User: The target is a DUF4138 domain-containing protein from Bacteroidales.

Target sequence: MVSLFFSPMICAQNYDSEAETVEPMDASVSEYLYVDVYGTGNVKFTMPIDKTITSQGTPVYTQIPVKYGTVPGVGILVTFSVSKYAFITTSDNQTFGISSGEQKQILIKNLSYPQITIQFQN

Starting minibinder: SEDEDEKEIIKAMVATIEFILREMGGKLPEDKKKFLKEAKDKAKETGDPEEEYQALLRFIKKNV

Predicted complex (target, then binder):
């Protein structure tokens, strides 16, 4: 039995967050690649756009536009390199290491919330 | 700025075509691969990269 009264004032402010969570349907294609960078190092993207992201130990959470990286019906093309060895994970469950100076090209098939995580070792 | 956008479109077209041919080309019929190879060559010479990009996207959606 719910005898709690949700204060109407609390309710009034926040069920806008439901609108946020409902807005992106599973069929949505994200306008962004979400990028998390841990550790100390640089990641340089050349797809979807030219972008360098530097982490200096504190995690970086950012996003880059996918305006020209989206392959319709297939995924988001991501090309990048790293300044030193890193573990990579993606929102479609790819997992691999990448060496310093190695350029890697992958396709991330999660179109609703595509994400790449770069985890520098050391 | 418009010149920089055109260069980004051409880069994206070429990268996308190269990826598809490299990773998926073995599964594509020869006429589709030929279309992609010709589209890559034309992307480097196009006077209207936006139009060619949209044509590429339509081709990919239908055929890949």
């Amino acid at each position: 039995m719910v005898s709690l009264f949700f204060s109407p004032m609390i309710c009034a402010q926040n069920y806008d967050s439901e609108a946020e969570t409902v807005e992106p349907m599973d069929a949505s294609v994200s306008e962004y690649l979400y990028v998390d960078v841990y550790g100390t190092g640089n990641v340089k993207f050349t797809m979807p756009i030219d972008k360098t992201i530097t982490s200096q130990g504190t995690p970086v959470y950012t996003q880059i536009p996918v305006k020209y990286g989206t392959v319709p019906g297939v995924g988001i093309l991501v090309t990048f390199s790293v300044s030193k060895y890193a573990f990579i994970t993606t929102s479609d469950n790819q997992t691999f290491g990448i060496s310093s100076g190695e350029q890697k090209q992958i396709l991330i098939k999660n179109l609703s919330y595509p994400q790449i995580t770069i985890q520098f070792q050391n | 700025s418009e010149d920089e956008d055109e260069k980004e479109i051409i880069k994206a077209m070429v990268a996308t075509i190269e990826f598809i041919l490299r990773e998926m080309g073995g599964k594509l019929p020869e006429d589709k691969k030929k279309f992609l190879k010709e589209a890559k060559d034309k992307a480097k010479e196009t006077g209207d990269p936006e139009e060619e990009y949209q044509a590429l996207l339509r081709f990919i959606k239908k055929n890949v």

Nothing here is measured; every structure and every effect on binding is a model's prediction.

The first trial changes the binder by F19T and Y53M. Is the predicted effect on affinity enhancing, neutral or detrimental?

Expert: Detrimental, so the starting design remains the incumbent. There, Phe19 on the binder's first helix rests against the target's Leu77, Gln105 and Leu107, while Tyr53 on its third helix lies against target Tyr68 and hydrogen-bonds to that residue's backbone. The variant cannot be placed reliably. Losing aromatic surface may be why, but neither change is isolated.

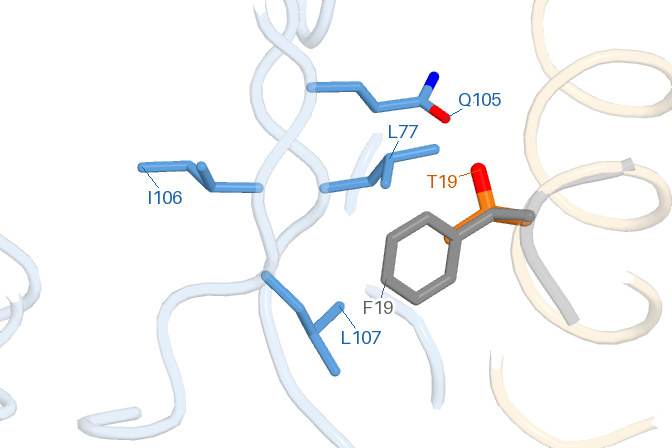
F19T overlaid on the earlier pose, with the old side chain gray, the new one orange, and target Leu77, Gln105 and Leu107 blue. Throughout, dashed lines are the polar contacts of just the one model drawn; only those that persist from model to model count as bonds in the text.

User: Are E8H and L57Q together predicted to weaken or strengthen binding?

Expert: Strengthen it greatly, making this the incumbent. On the binder's first helix, Glu8 only lay against target Tyr68; His8 also reaches target Ile49 and hydrogen-bonds to the backbone of Pro48. On the third helix, Gln57 keeps leucine's contact with target Pro72 and bonds to the backbone of Thr70. The binder shifts, losing Tyr53's bond to target Tyr68, while its Ile20 meets target Val71 and its Glu50 engages target Lys67 and Tyr68. Satisfying exposed loop backbone plausibly helps, though the credit cannot be divided.

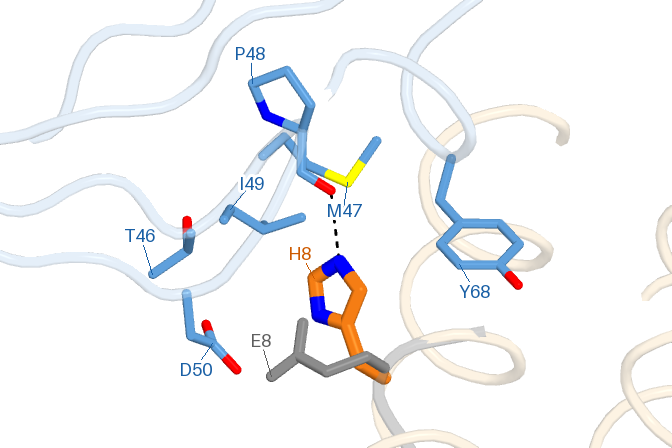
E8H beside target Pro48, Ile49 and Tyr68, with the old binder overlaid on the new pose.

User: Pick the word for the T16I variant's predicted binding: stronger or weaker?

Expert: Stronger, and the change is kept. In the binder's first helix, Thr16 only grazed the target's Met47, Tyr68, Val71 and Leu77. Ile16 settles against target Gly69, and binder Glu50 gains packing against target Tyr68. A larger, nonpolar side chain probably suits these mostly hydrophobic surroundings.

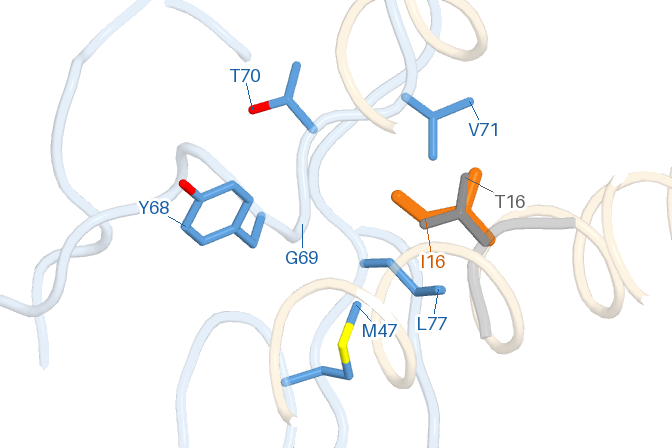
T16I among target Met47, Tyr68, Gly69, Val71 and Leu77.

User: What do I16M and E50I do to the modelled strength of the complex?

Expert: Weaken it sharply, so the incumbent stays. Binder Met16 extends beyond target Gly69 to Thr70 and Val71. But Glu50, on the binder's third helix, had a salt bridge to target Lys67 and a hydrogen bond to Tyr68, and isoleucine makes no lasting contact. The pose shifts, and binder Ile20 leaves target Val71. The lost polar pairing is a likely cause, though methionine may contribute.

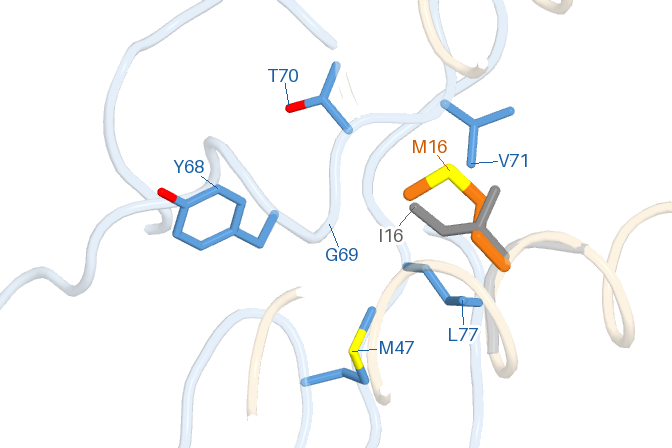
I16M near target Gly69, Thr70 and Val71.

User: Does the variant with E50D and I60E weaken or strengthen the predicted association?

Expert: It weakens it greatly and is dropped. No dependable pose emerges, so the new contacts are unknown. Aspartate keeps binder Glu50's charge but may fall short of target Lys67 and Tyr68. Glu60 puts a charge where the third helix's Ile60 covered the target's nonpolar Pro72. Either could be responsible.

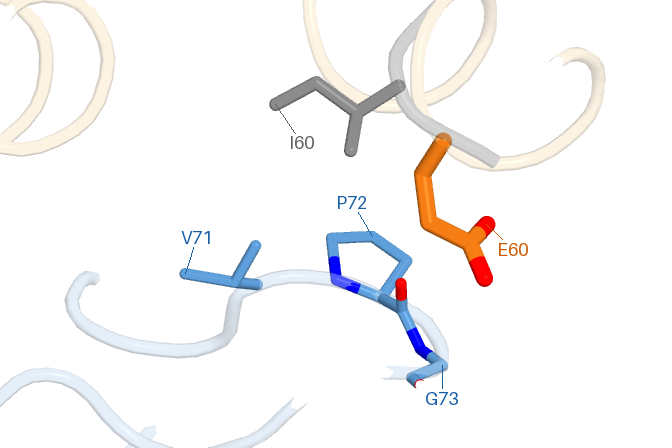
I60E overlaid on the earlier pose, beside target Val71, Pro72 and Gly73.

User: Classify the computed effect of D5E on affinity: enhancing, neutral or detrimental?

Expert: Neutral, so the incumbent keeps Asp5. That residue, early in the first helix, has no stable contact, whereas the longer glutamate hydrogen-bonds to target Tyr68. The bond may only just repay the cost of shedding water and fixing a flexible side chain.

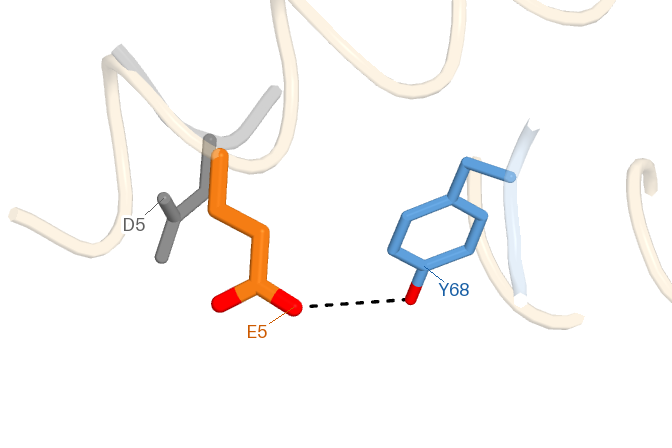
D5E beside target Tyr68.

User: Are E2L and Y53F expected to weaken or strengthen binding?

Expert: Strengthen it, and both join the incumbent. Binder position 2, in a loop, has no lasting target contact either way. Binder Phe53 still lies against target Lys67 and Tyr68 in a shifted pose, without the hydrogen bond tyrosine made to Lys67's backbone. The ring may sit better without its hydroxyl, but the contacts don't explain the gain, and Leu2 could contribute.

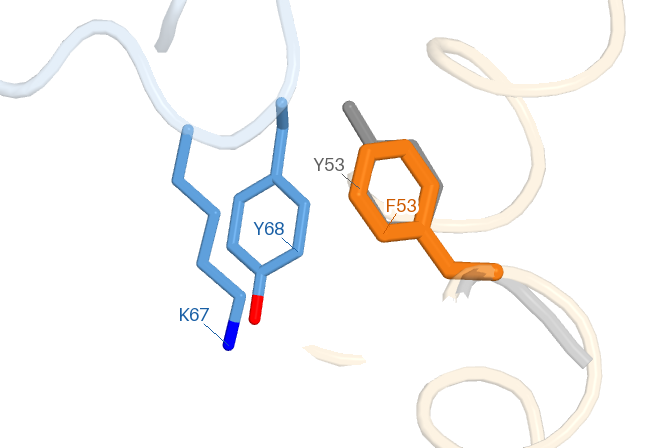
Y53F beside target Lys67 and Tyr68, with the old binder overlaid on the new pose.

User: Which word fits the F53V variant's modelled binding: stronger or weaker?

Expert: Weaker by far, so Phe53 stays. Its ring covered target Lys67 and Tyr68; valine instead touches target Val71, with the binder in a different pose. This suggests that a small, branched side chain cannot hold the third helix against that stretch of loop.

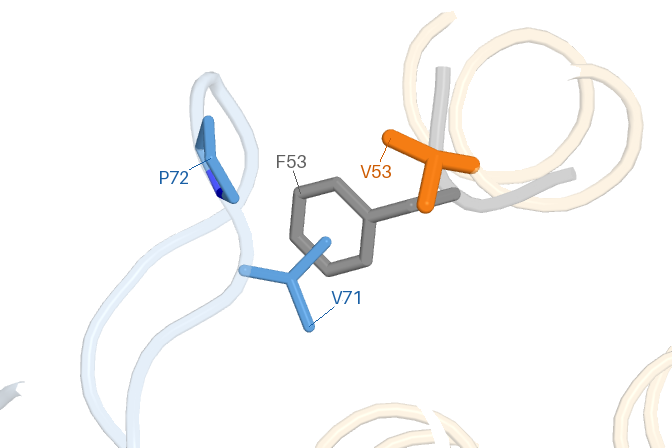
F53V near target Val71 and Pro72, with the old binder overlaid on the new pose.

User: What does F19M do to the complex's predicted strength?

Expert: Nothing notable, and the incumbent stands. Binder Met19 keeps phenylalanine's contacts with Leu77 and Leu107 on the target's strands and adds Val71 as the pose shifts. This patch apparently accepts hydrophobic bulk with or without a ring.

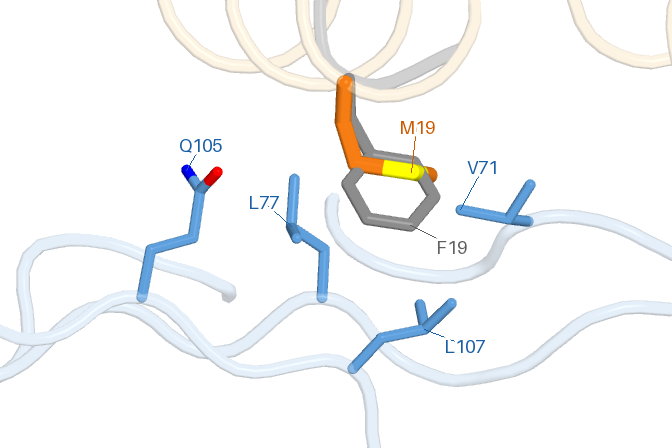
F19M among target Val71, Leu77, Gln105 and Leu107.

User: Does A12W weaken or strengthen the computed association?

Expert: It weakens it severely and is discarded. Ala12, on the binder's first helix, sits against target Met47 and Tyr68. Tryptophan keeps both, reaches target Ile49 and hydrogen-bonds to the backbone of Thr46. Those contacts don't explain the loss; the large ring may crowd a place where the helix lies close to the target.

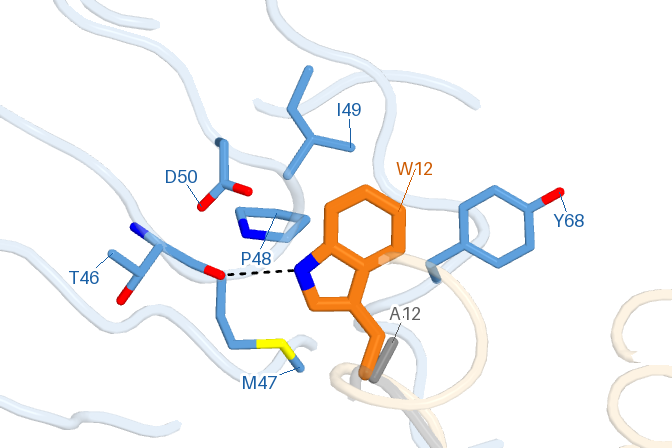
A12W near target Thr46, Met47, Ile49 and Tyr68, with the old binder overlaid on the new pose.

User: Is the predicted effect of I20Y with F53Y enhancing, neutral or detrimental?

Expert: Strongly detrimental, leaving the incumbent in place. Tyr20 on the binder's first helix touches target Val71, as isoleucine did. Binder Tyr53 regains its bond to target Lys67's backbone, and binder Val64 meets target Gly73 and Val74. The contacts offer no clear cause, though burying hydroxyls could be costly.

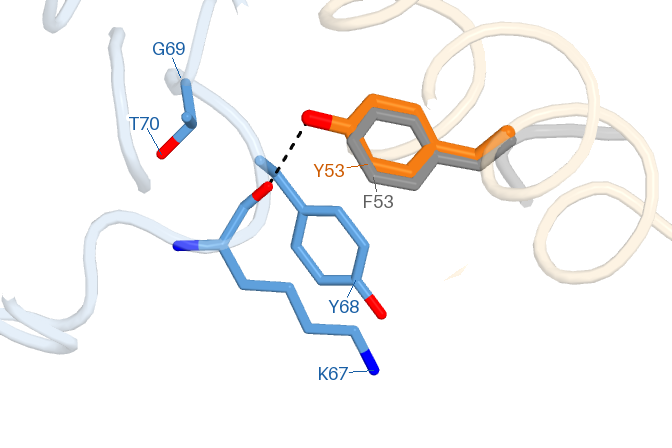
F53Y beside target Lys67 and Tyr68, with the old binder overlaid on the new pose.

User: Do F19Y and I20W weaken or strengthen modelled binding?

Expert: Weaken it greatly, so neither is kept. Binder position 19 still meets target Leu77 and Leu107, and position 20 still meets Val71. However, the pose shifts and binder Ile16 loses the contact it has with target Val71 in the incumbent. The extra bulk may pry the first helix away.

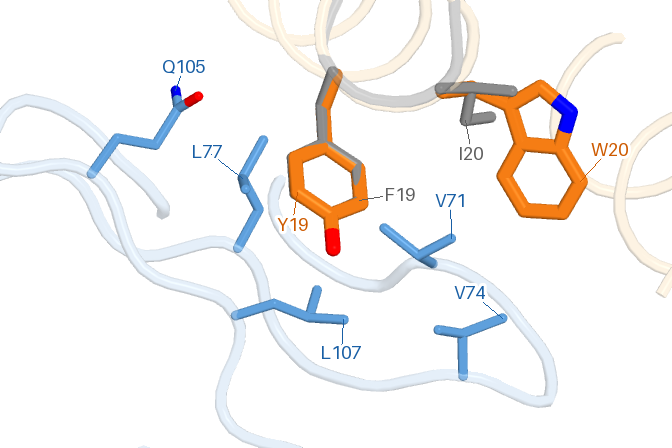
F19Y and I20W near target Val71, Leu77 and Leu107, with the old binder overlaid on the new pose.

User: With E50V and F53Y, is predicted binding stronger or weaker?

Expert: Much weaker, and the incumbent holds. Valine forfeits binder Glu50's salt bridge to target Lys67 and hydrogen bond to Tyr68. Binder Tyr53 bonds to the backbone of both, but now packs only against Tyr68. This again suggests that Glu50 matters, without isolating it.

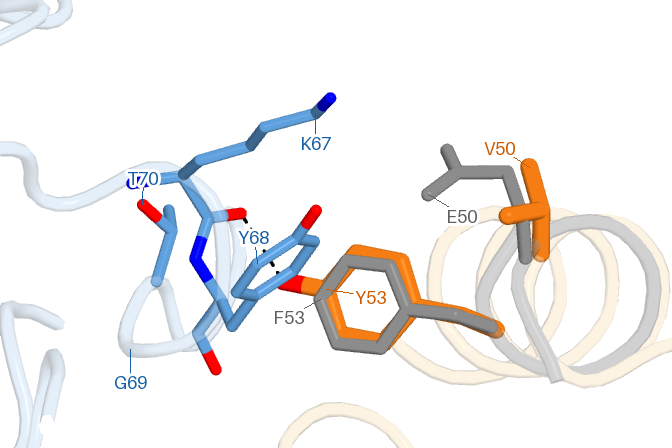
F53Y and E50V beside target Lys67 and Tyr68.

User: What do F53Y and I60Y do to the computed strength of the complex?

Expert: Weaken it, so both are dropped. Binder Tyr53 keeps the ring's contacts and adds a bond to target Lys67's backbone, while binder Tyr60 takes isoleucine's place against target Pro72. The binder shifts, and its Ile16 and Ile20 both leave target Val71. That lost packing may outweigh the hydrogen bond.

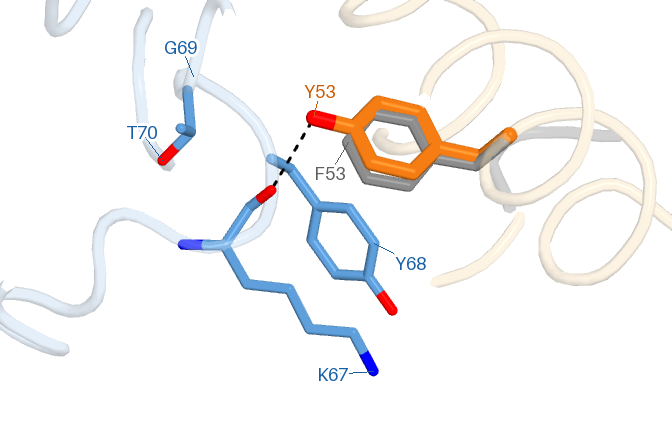
F53Y alongside target Lys67, Tyr68, Gly69 and Thr70.

User: Does the variant with I9T and R22G weaken or strengthen the predicted association?

Expert: It does neither, and the incumbent remains. On the binder's first helix, Thr9 keeps isoleucine's contact with target Tyr68, while Gly22 gives up arginine's hydrogen bond to target Gln105. The pose shifts. That bond seems dispensable, unless the two changes offset each other.

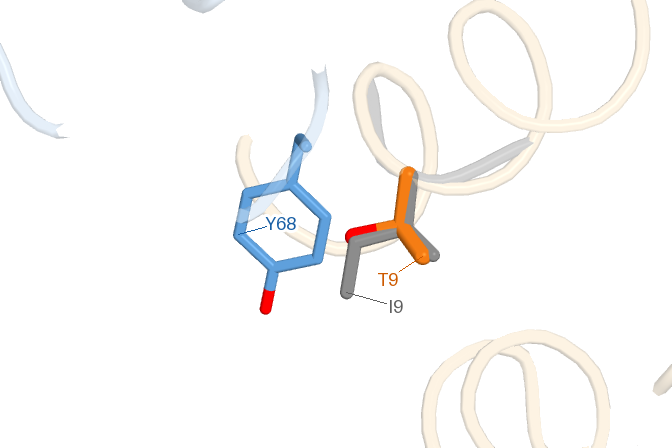
I9T beside target Tyr68, with the old binder overlaid on the new pose.

User: Classify the modelled effect of R22P with F53W: enhancing, neutral or detrimental?

Expert: Detrimental, so neither is adopted. Binder Pro22 loses the bond to target Gln105, and binder Trp53 covers target Lys67 and Tyr68 as phenylalanine did. Since the glycine variant tolerates losing that bond, the likelier causes are proline distorting the helix or tryptophan fitting less well.

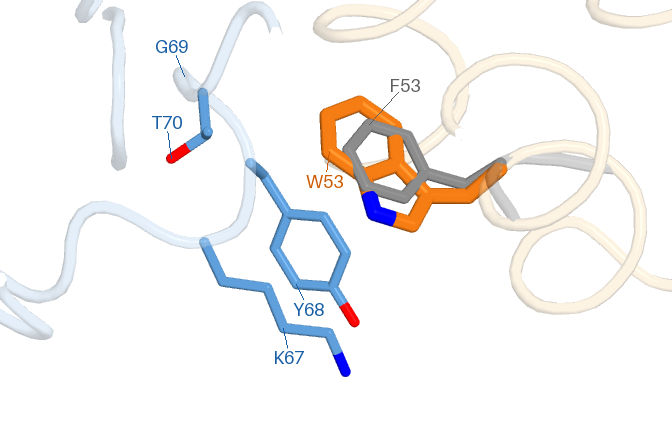
F53W beside target Lys67 and Tyr68, with the old binder overlaid on the new pose.

User: Which design is best overall?

Expert: The one carrying E2L, E8H, T16I, Y53F and L57Q, which is predicted to bind far better than the start, with a confidently modelled interface.

Final sequence: SLDEDEKHIIKAMVAIIEFILREMGGKLPEDKKKFLKEAKDKAKETGDPEEEFQALQRFIKKNV

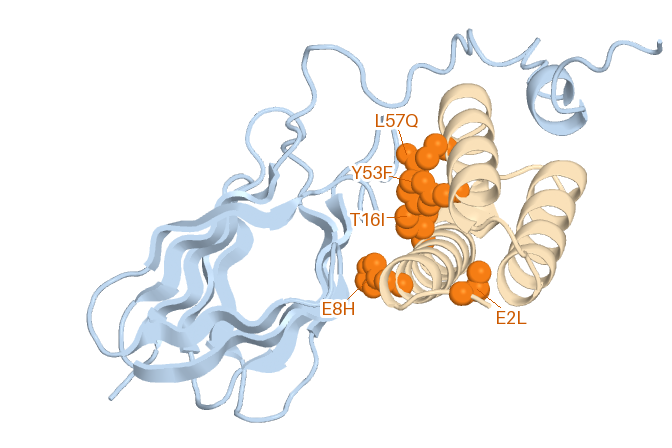
The final complex, with the target pale blue, the binder pale orange and the side chains that differ from the start as orange spheres.

User: What does this target want from a binder?

Expert: The predictions favor two helices gripping the target's loop from Lys67 to Pro72. On the binder's third helix, they favor glutamate at 50 to pair with target Lys67 and Tyr68, phenylalanine at 53 against the same pair, glutamine at 57 for Thr70's backbone, and isoleucine at 60 over Pro72.

On the first helix, they favor histidine at 8 for target Pro48's backbone, a small residue at 12 against target Met47 and Tyr68, isoleucines at 16 and 20 around target Val71, and phenylalanine or methionine at 19 over target Leu77 and Leu107. Binder positions 5, 9 and 22 appear more tolerant.

The clearest things to avoid are tryptophan at 12 and valine at 53. Paired changes also argue, less certainly, against replacing Glu50, large aromatics at 20, glutamate at 60 and proline at 22. An extra hydrogen bond or contact does not by itself promise stronger predicted binding.